# Side-chain substitutions in a minibinder against a DUF1573 protein

The target was a DUF1573 domain-containing protein from Eubacteriales.

Target sequence: MKDVIYDEFQNKVDEVLIRHANLLDILSKMGDAASKTNRSVIKSITNCGCVTLNVAKVDIPENLSYDALKEYKSEHLHGKPCPVCREKIEEELGRLEFYIAAICNTLDISMYDVLLKEYKKISTLGRYSLY

Starting minibinder: SKQKEYDYDYLSNLFGILYQLMTDGEDTEQDHQNYAKLGLKKTSQLLGDKAERIVNLFLYYVKNGKPIEDFQEELREIINQ

Backbone model:
């Protein structure tokens, strides 16, 4: 079953940008949106403190299986974004999605099809995904 | 070793993000100080007494607009010493 909200969102973005869109502006703003997403997450740690990173040196056994290695992660994220930080992070993520849709519109690509292809790939490869 | 590879991946990514935030002209000097403090804290937790050298090198790259990839290469060398 196709999620019509993706199509509606992509069409609305096309309506908003039609007069001023060009590829280089869209690419530039998508990069800025990614940077601001990173900034909003890091500031929840550095400025607010509602989220903390805990990392510690660990002695990783040489013979651990892949699944067991996941439990030996040396970084643990503690806390959750407070309402203010959460709102800012959601705002920047929304801008990023906006410009991803804008790229899709410019290049005549279905945003939903991209999502579905990636979902099928990660569902098939699972723990063998190269991310 | 796997620990050295983990340390490099973690710190390389951390400083990559901090470099982006410190060089795009968006933040205050206080924000930059907070980013440097985060970098020092995490590097100290993983590498102990090497942390001051690494963070001073990072800040030199930021101040002089040097490529982050070159810093990341030096970081790898320091971790493997």
């Amino acid at each position: 079953m196709k999620d019509v909200i993706y199509d509606e969102f992509q069409n609305k973005v096309d309506e908003v940008l039609i007069r001023h869109a060009n590829l280089l502006d869209i690419l530039s703003k998508m990069g800025d949106a990614a940077s601001k997403t990173n900034r909003s997450v890091i500031k929840s740690i550095t400025n607010c403190g509602c989220v903390t990173l805990n990392v510690a040196k660990v002695d990783i056994p040489e013979n651990l299986s892949y699944d067991a290695l996941k439990e030996y992660k040396s970084e643990h994220l503690h806390g959750k974004p407070c309402p203010v930080c959460r709102e800012k992070i959601e705002e920047e993520l929304g801008r990023l999605e906006f410009y991803i849709a804008a790229i899709c519109n410019t290049l005549d690509i279905s945003m939903y099809d991209v999502l579905l292809k990636e979902y099928k790939k990660i569902s098939t490869l699972g723990r063998y995904s190269l991310y | 070793s796997k620990q050295k590879e983990y340390d490099y991946d973690y710190l390389s990514n951390l400083f990559g993000i901090l470099y982006q935030l410190m060089t795009d002209g968006e933040d205050t000097e206080q924000d930059h100080q907070n980013y440097a403090k985060l970098g020092l804290k995490k590097t100290s937790q993983l590498l102990g007494d090497k942390a001051e050298r690494i963070v001073n090198l990072f800040l030199y790259y930021v101040k002089n607009g040097k490529p982050i990839e070159d810093f990341q290469e030096e970081l790898r060398e320091i971790i493997n010493q």

All structures and binding changes were computed, and none was confirmed by measurement.

## Tyr35 to Arg and Leu46 to Phe

The starting binder was the first incumbent, or best design so far. In its second helix, Tyr35 lay against target Ile42 and Leu46 against target Val55. Under these substitutions, predicted interaction was strongly disfavoured. No reliable pose emerged, and the pairing concealed which change was responsible.

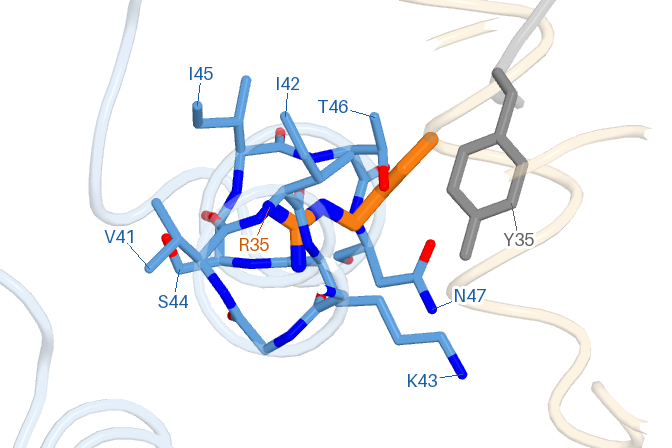
Tyr35 to Arg overlaid on the earlier pose near target Ile42 and Thr46, with the old side chain gray, the new orange and the target blue. The close-ups each come from a single predicted structure, whose polar contacts are dashed; the text counts only contacts that most of the models share.

## Tyr35 to Glu

This design replaced only the binder's ring against target Ile42. With Glu, predicted binding weakened greatly, and the binder could not be placed reliably. A carboxylate probably made a poor cover for that hydrophobic side chain.

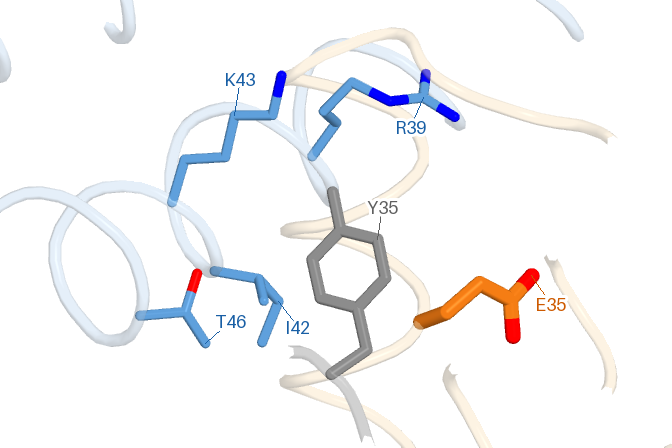
Tyr35 to Glu overlaid on the earlier pose near target Arg39, Ile42, Lys43 and Thr46.

## Tyr10 to Ile

Tyr10, in the binder's first helix, rested on target Val55 and Glu75. The Ile design underperformed the incumbent in predicted binding. Ile10 found no lasting partner, the pose shifted, and binder Ile17 and Leu21 left target Ile42. The shorter, branched side chain apparently lacked the ring's reach.

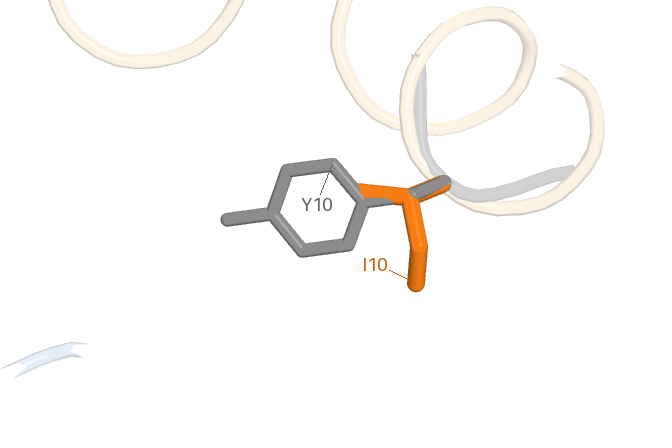
Tyr10 to Ile, with the old binder overlaid on the new pose and no target residue near enough to draw.

## Tyr6 to Arg and Tyr10 to Phe

Binder Tyr6 only grazed target Val55, Ser74 and Glu75, while Tyr10 lay against Val55 and Glu75. Variant and incumbent were predicted to bind about equally, so the incumbent stayed. Arg6 reached target Ile60 and hydrogen-bonded to the Val58 backbone. Phe10 preserved the packing, suggesting that the ring mattered more than its hydroxyl.

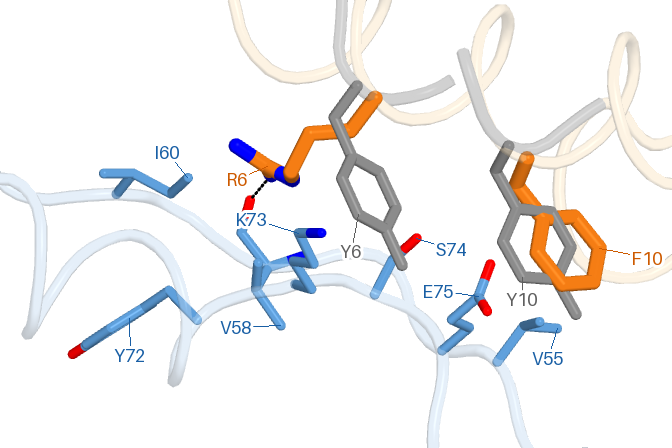
Tyr6 to Arg and Tyr10 to Phe beside target Val55, Val58, Ile60 and Glu75.

## Tyr35 to Arg

Binder Tyr35, the partner of target Ile42, now became Arg alone. Under this substitution, modelled interaction was strongly disfavoured, again without a credible pose. Arg thus sufficed for a large loss without Phe46. Either charge seemed unsuitable here, and nearby target Arg39 and Lys43 may also have repelled Arg.

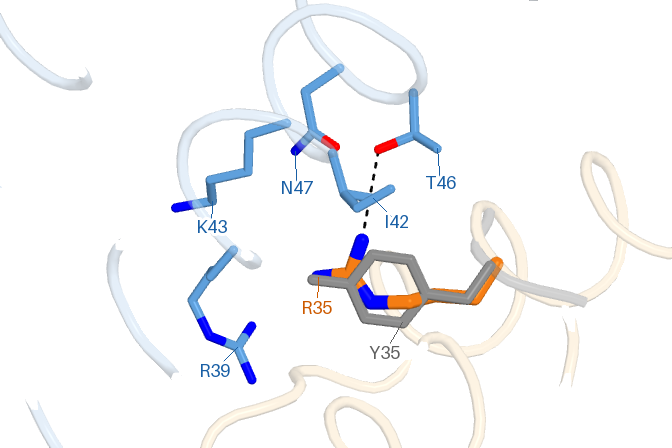
Tyr35 to Arg beside target Arg39, Ile42, Lys43 and Thr46.

## Leu38 to His and Lys42 to Gly

In the binder's second helix, Leu38 touched target Thr46, while Lys42 lay across target Leu53 and Val55 and hydrogen-bonded to the Leu53 backbone. With both replaced, predicted binding fell sharply, leaving no dependable pose. Lost nonpolar surface or a helix loosened by Gly could have been responsible.

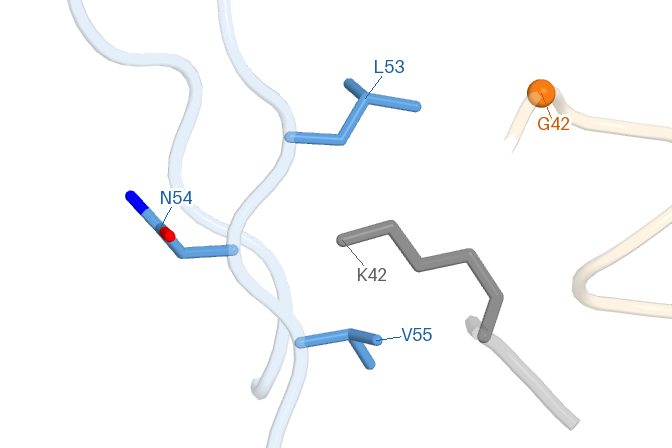
Lys42 to Gly overlaid on the earlier pose near target Leu53, Asn54 and Val55.

## Lys2 to Tyr and Asp7 to Tyr

Near the binder's N-terminus, Lys2 brushed target Glu62 and Leu69, and Asp7 had no regular partner. This design outperformed the incumbent in predicted binding and replaced it. Tyr2 met target Ile60 and Glu62, hydrogen-bonding to the Glu62 backbone. Tyr7 lay against target Lys57 and hydrogen-bonded to the Val58 backbone. The rings probably extended the interface along this loop, though their contributions were not separated.

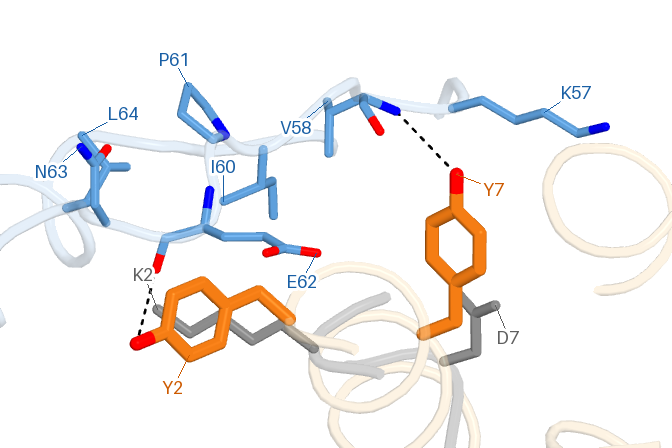
Lys2 to Tyr and Asp7 to Tyr beside target Lys57, Val58, Ile60 and Glu62.

## Gln3 to Arg and Leu46 to Gln

Binder Gln3 hydrogen-bonded to the target's Val58 backbone, and Leu46 covered target Val55 and Ala56. Against the new incumbent, this variant was predicted to bind far more weakly. Arg3 bonded to the target's Ile60 backbone instead, Gln46 lost steady contact, and binder Tyr7 and Tyr10 left target Lys57 and Val55, respectively. Uncovering Val55 was a plausible cause, but neither substitution was isolated.

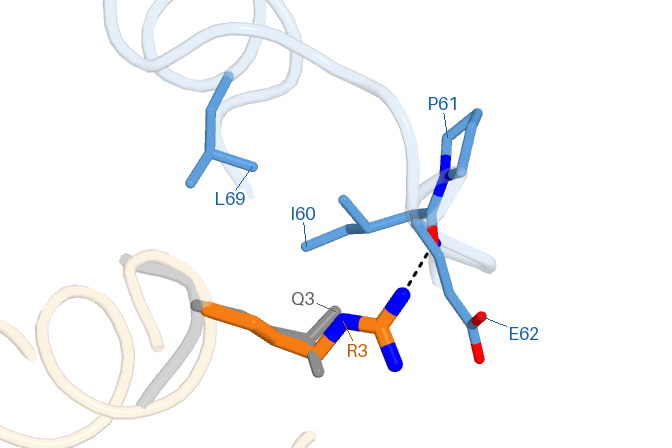
Gln3 to Arg near target Ile60 and Glu62, with the old binder overlaid on the new pose.

## Leu21 to Phe

Leu21, late in the binder's first helix, nestled against target Arg39 and Ile42. Under this substitution, predicted interaction was disfavoured. Phe21 kept both partners and added target Asn38, but hydrogen bonds from binder Gln20 to Asn38 and Asp24 to target Ser35 disappeared. The ring may have crowded its neighbours.

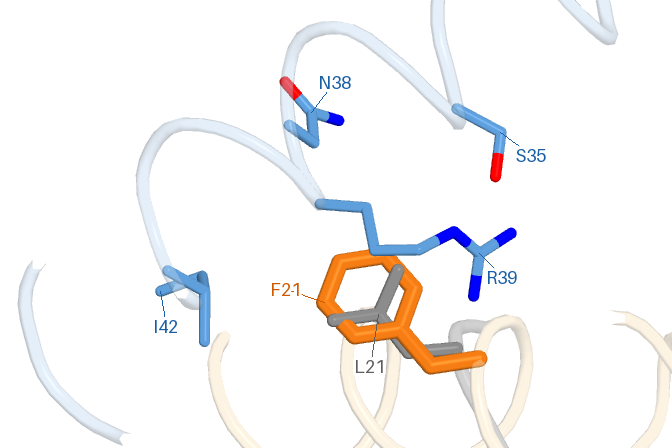
Leu21 to Phe beside target Ser35, Asn38, Arg39 and Ile42.

## Gln3 to Leu and Asn34 to Leu

Both binder amides made hydrogen bonds, Gln3 to the target's Val58 backbone and Asn34 to target Asn47. With Leu at both positions, computed binding weakened. Leu3 hardly reached the target, while Leu34 rested on target Thr46 and Asn47. That packing apparently did not repay the combined loss of polar contacts.

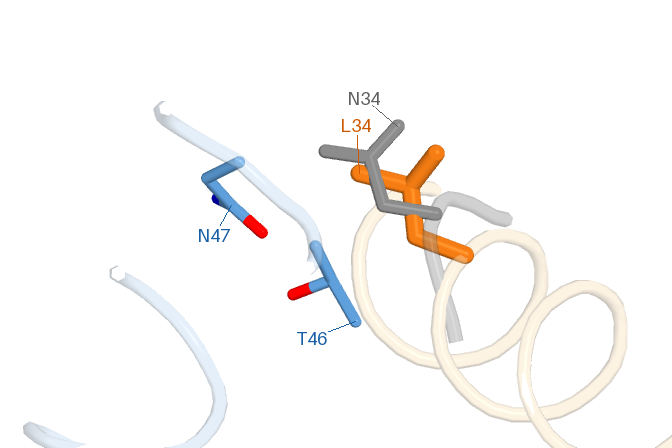
Asn34 to Leu beside target Thr46 and Asn47.

## Tyr10 to His

Binder Tyr10 lay against target Val55. The His design fell short of the incumbent in predicted binding. His10 hydrogen-bonded to target Ser74 and touched Glu75 but left Val55. Together with the Ile and Phe designs, this suggested that Val55 was best covered by a large, hydrophobic ring.

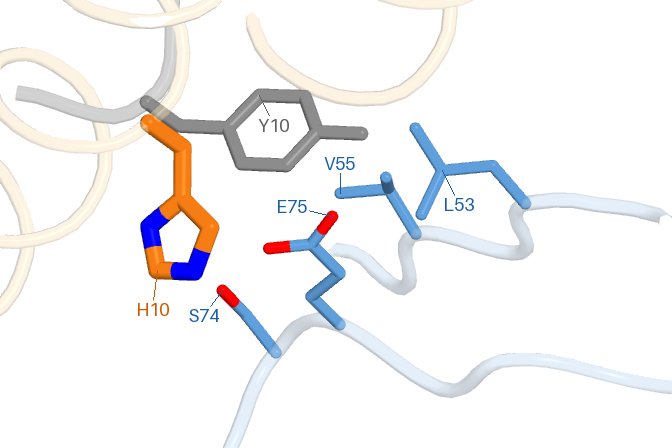
Tyr10 to His beside target Val55, Ser74 and Glu75.

## Tyr35 to His

This substitution exchanged the binder's ring on target Ile42 for a smaller one. Relative to the incumbent, predicted binding was weaker. His35 only skimmed target Ile42 and Thr46. Like Arg and Glu, it probably lacked the broad nonpolar face of Tyr, although its penalty was milder.

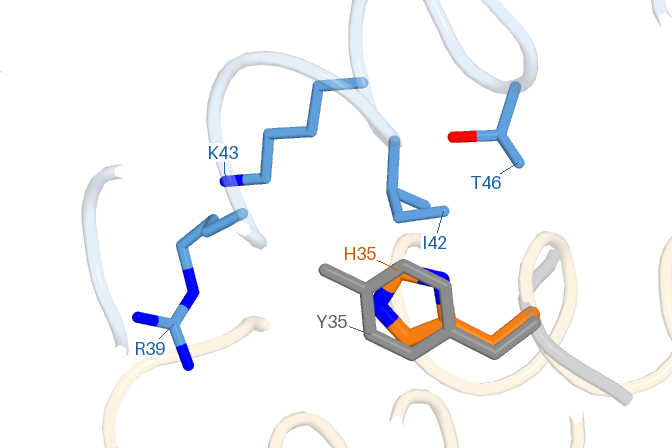
Tyr35 to His beside target Ile42 and Thr46.

## Leu38 to Phe

Binder Leu38 touched target Thr46. Under this substitution, predicted interaction was favoured, and the design became the incumbent. Phe38 reached target Ile45 as well as Thr46, and binder Gln45 gained a hydrogen bond to the target's Val55 backbone. The ring probably filled space that Leu had left open.

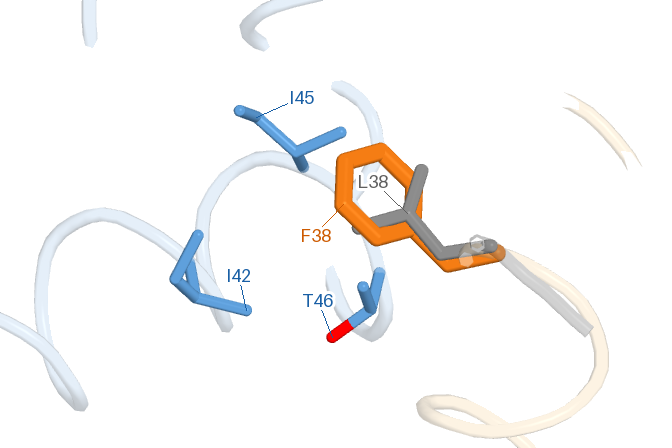
Leu38 to Phe beside target Ile42, Ile45 and Thr46.

## Lys42 to Leu

Binder Lys42 hydrogen-bonded to the target's Leu53 backbone and leaned on Val55. With Leu, modelled binding improved, and this substitution too was carried forward. Leu42 spread across target Leu53, Asn54 and Val55, while binder Phe38 gained contact with Leu53. Hydrophobic coverage of this strand seemed worth more than the lost hydrogen bond.

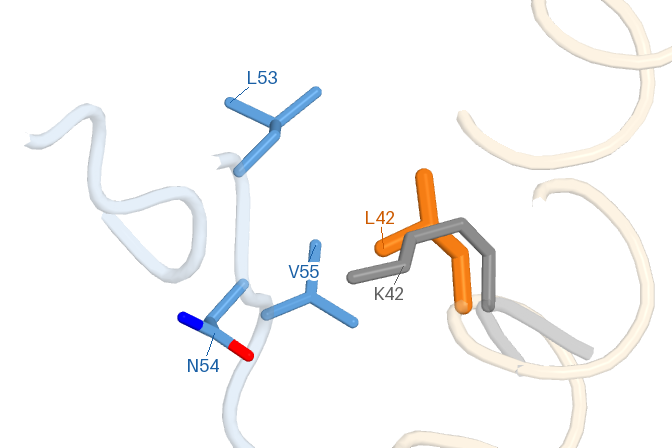
Lys42 to Leu beside target Leu53, Asn54 and Val55.

## Asp24 to Tyr and Phe38 to Tyr

Asp24, in the binder's loop, hydrogen-bonded to target Ser35 and formed a salt bridge with Arg39. Binder Phe38 contacted target Ile45, Thr46 and Leu53. This design greatly underperformed the incumbent in predicted binding. Tyr24 had no stable partner, and binder Glu26 left target Arg39. Tyr38 kept its packing and added a hydrogen bond to the target's Leu53 backbone. Disruption around Arg39 was a possible cause, but a cost of burying the new hydroxyl could not be excluded.

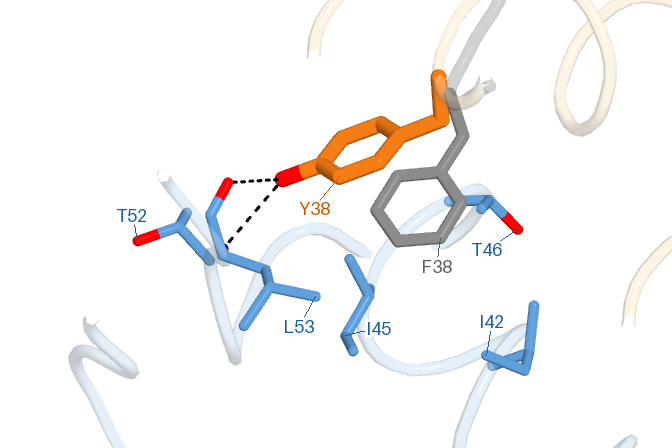
Phe38 to Tyr beside target Ile45, Thr46 and Leu53.

## Gln20 to Thr

Gln20, in the binder's first helix, touched target Ser35 and hydrogen-bonded to Asn38. Variant and incumbent were predicted to bind similarly, and Gln was retained. Thr20 lost the bond and scarcely reached Ser35, so these contacts apparently contributed little.

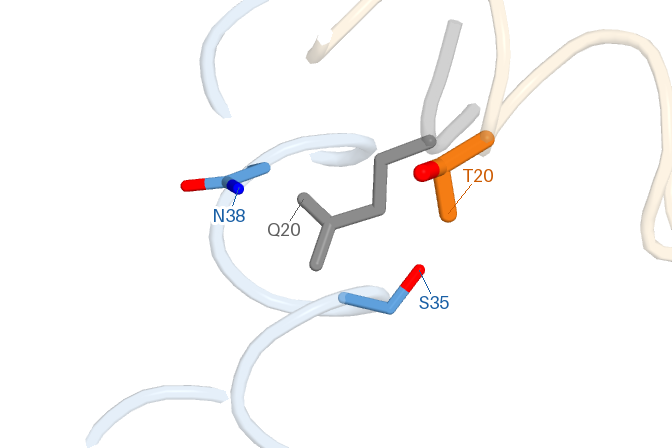
Gln20 to Thr beside target Ser35 and Asn38.

## Asp24 to Ser

Binder Asp24 engaged target Ser35 and paired with Arg39. Under this substitution, predicted interaction was essentially unaffected, and the incumbent stood. Ser24 hydrogen-bonded to Arg39, while binder Glu26 formed a salt bridge with it. Unlike Tyr, the small polar residue kept this contact, and its acidic neighbour may have compensated for the lost charge.

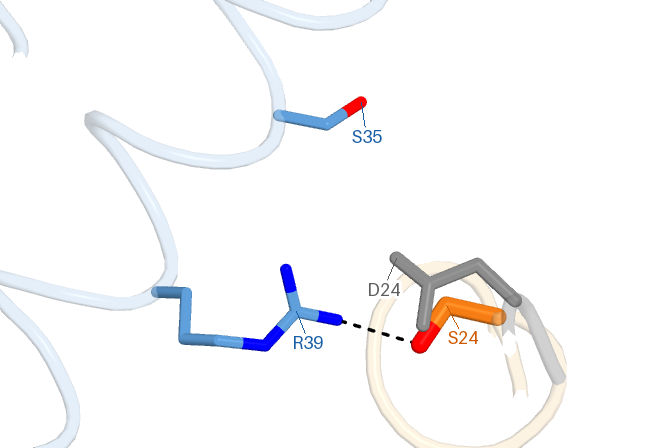
Asp24 to Ser beside target Ser35 and Arg39.

## What the predictions favoured

The best design combined Lys2 to Tyr, Asp7 to Tyr, Leu38 to Phe and Lys42 to Leu. It was predicted to bind far better than the starting binder, with a confidently modelled interface.

Final minibinder: SYQKEYYYDYLSNLFGILYQLMTDGEDTEQDHQNYAKFGLKLTSQLLGDKAERIVNLFLYYVKNGKPIEDFQEELREIINQ

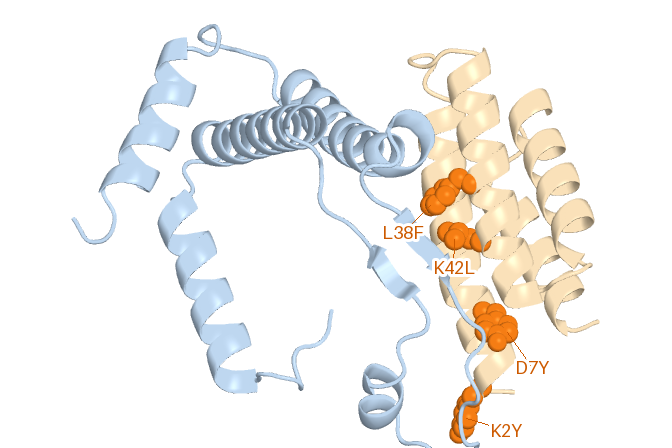
The final complex, with the target pale blue, the binder pale orange and the substituted side chains as orange spheres.

The predictions favoured hydrophobic coverage of the target's helix and adjoining strand. Binder Leu21 and Tyr35 covered target Ile42, and Phe38 spanned Ile45, Thr46 and Leu53. Target Val55 was served by a large aromatic ring at binder position 10 and Leu at positions 42 and 46. Tyr at binder positions 2 and 7, favoured as a pair, extended contact along the target's Lys57–Glu62 loop.

Polar contacts complemented this packing. Binder Asp24, Asp27 and Asp31 paired with target Arg39 or Lys43, while Gln3 and Asn34 supplied hydrogen bonds. Binder position 20 tolerated Thr, and position 24 tolerated Ser.

The models argued against charge or His at binder position 35, Ile or His at position 10, and Phe at position 21. Gly42, Gln46 and Tyr24 in the binder warranted caution, although each appeared only in a paired substitution. A new hydrogen bond was no guarantee of better predicted binding, especially when hydrophobic packing was surrendered for it.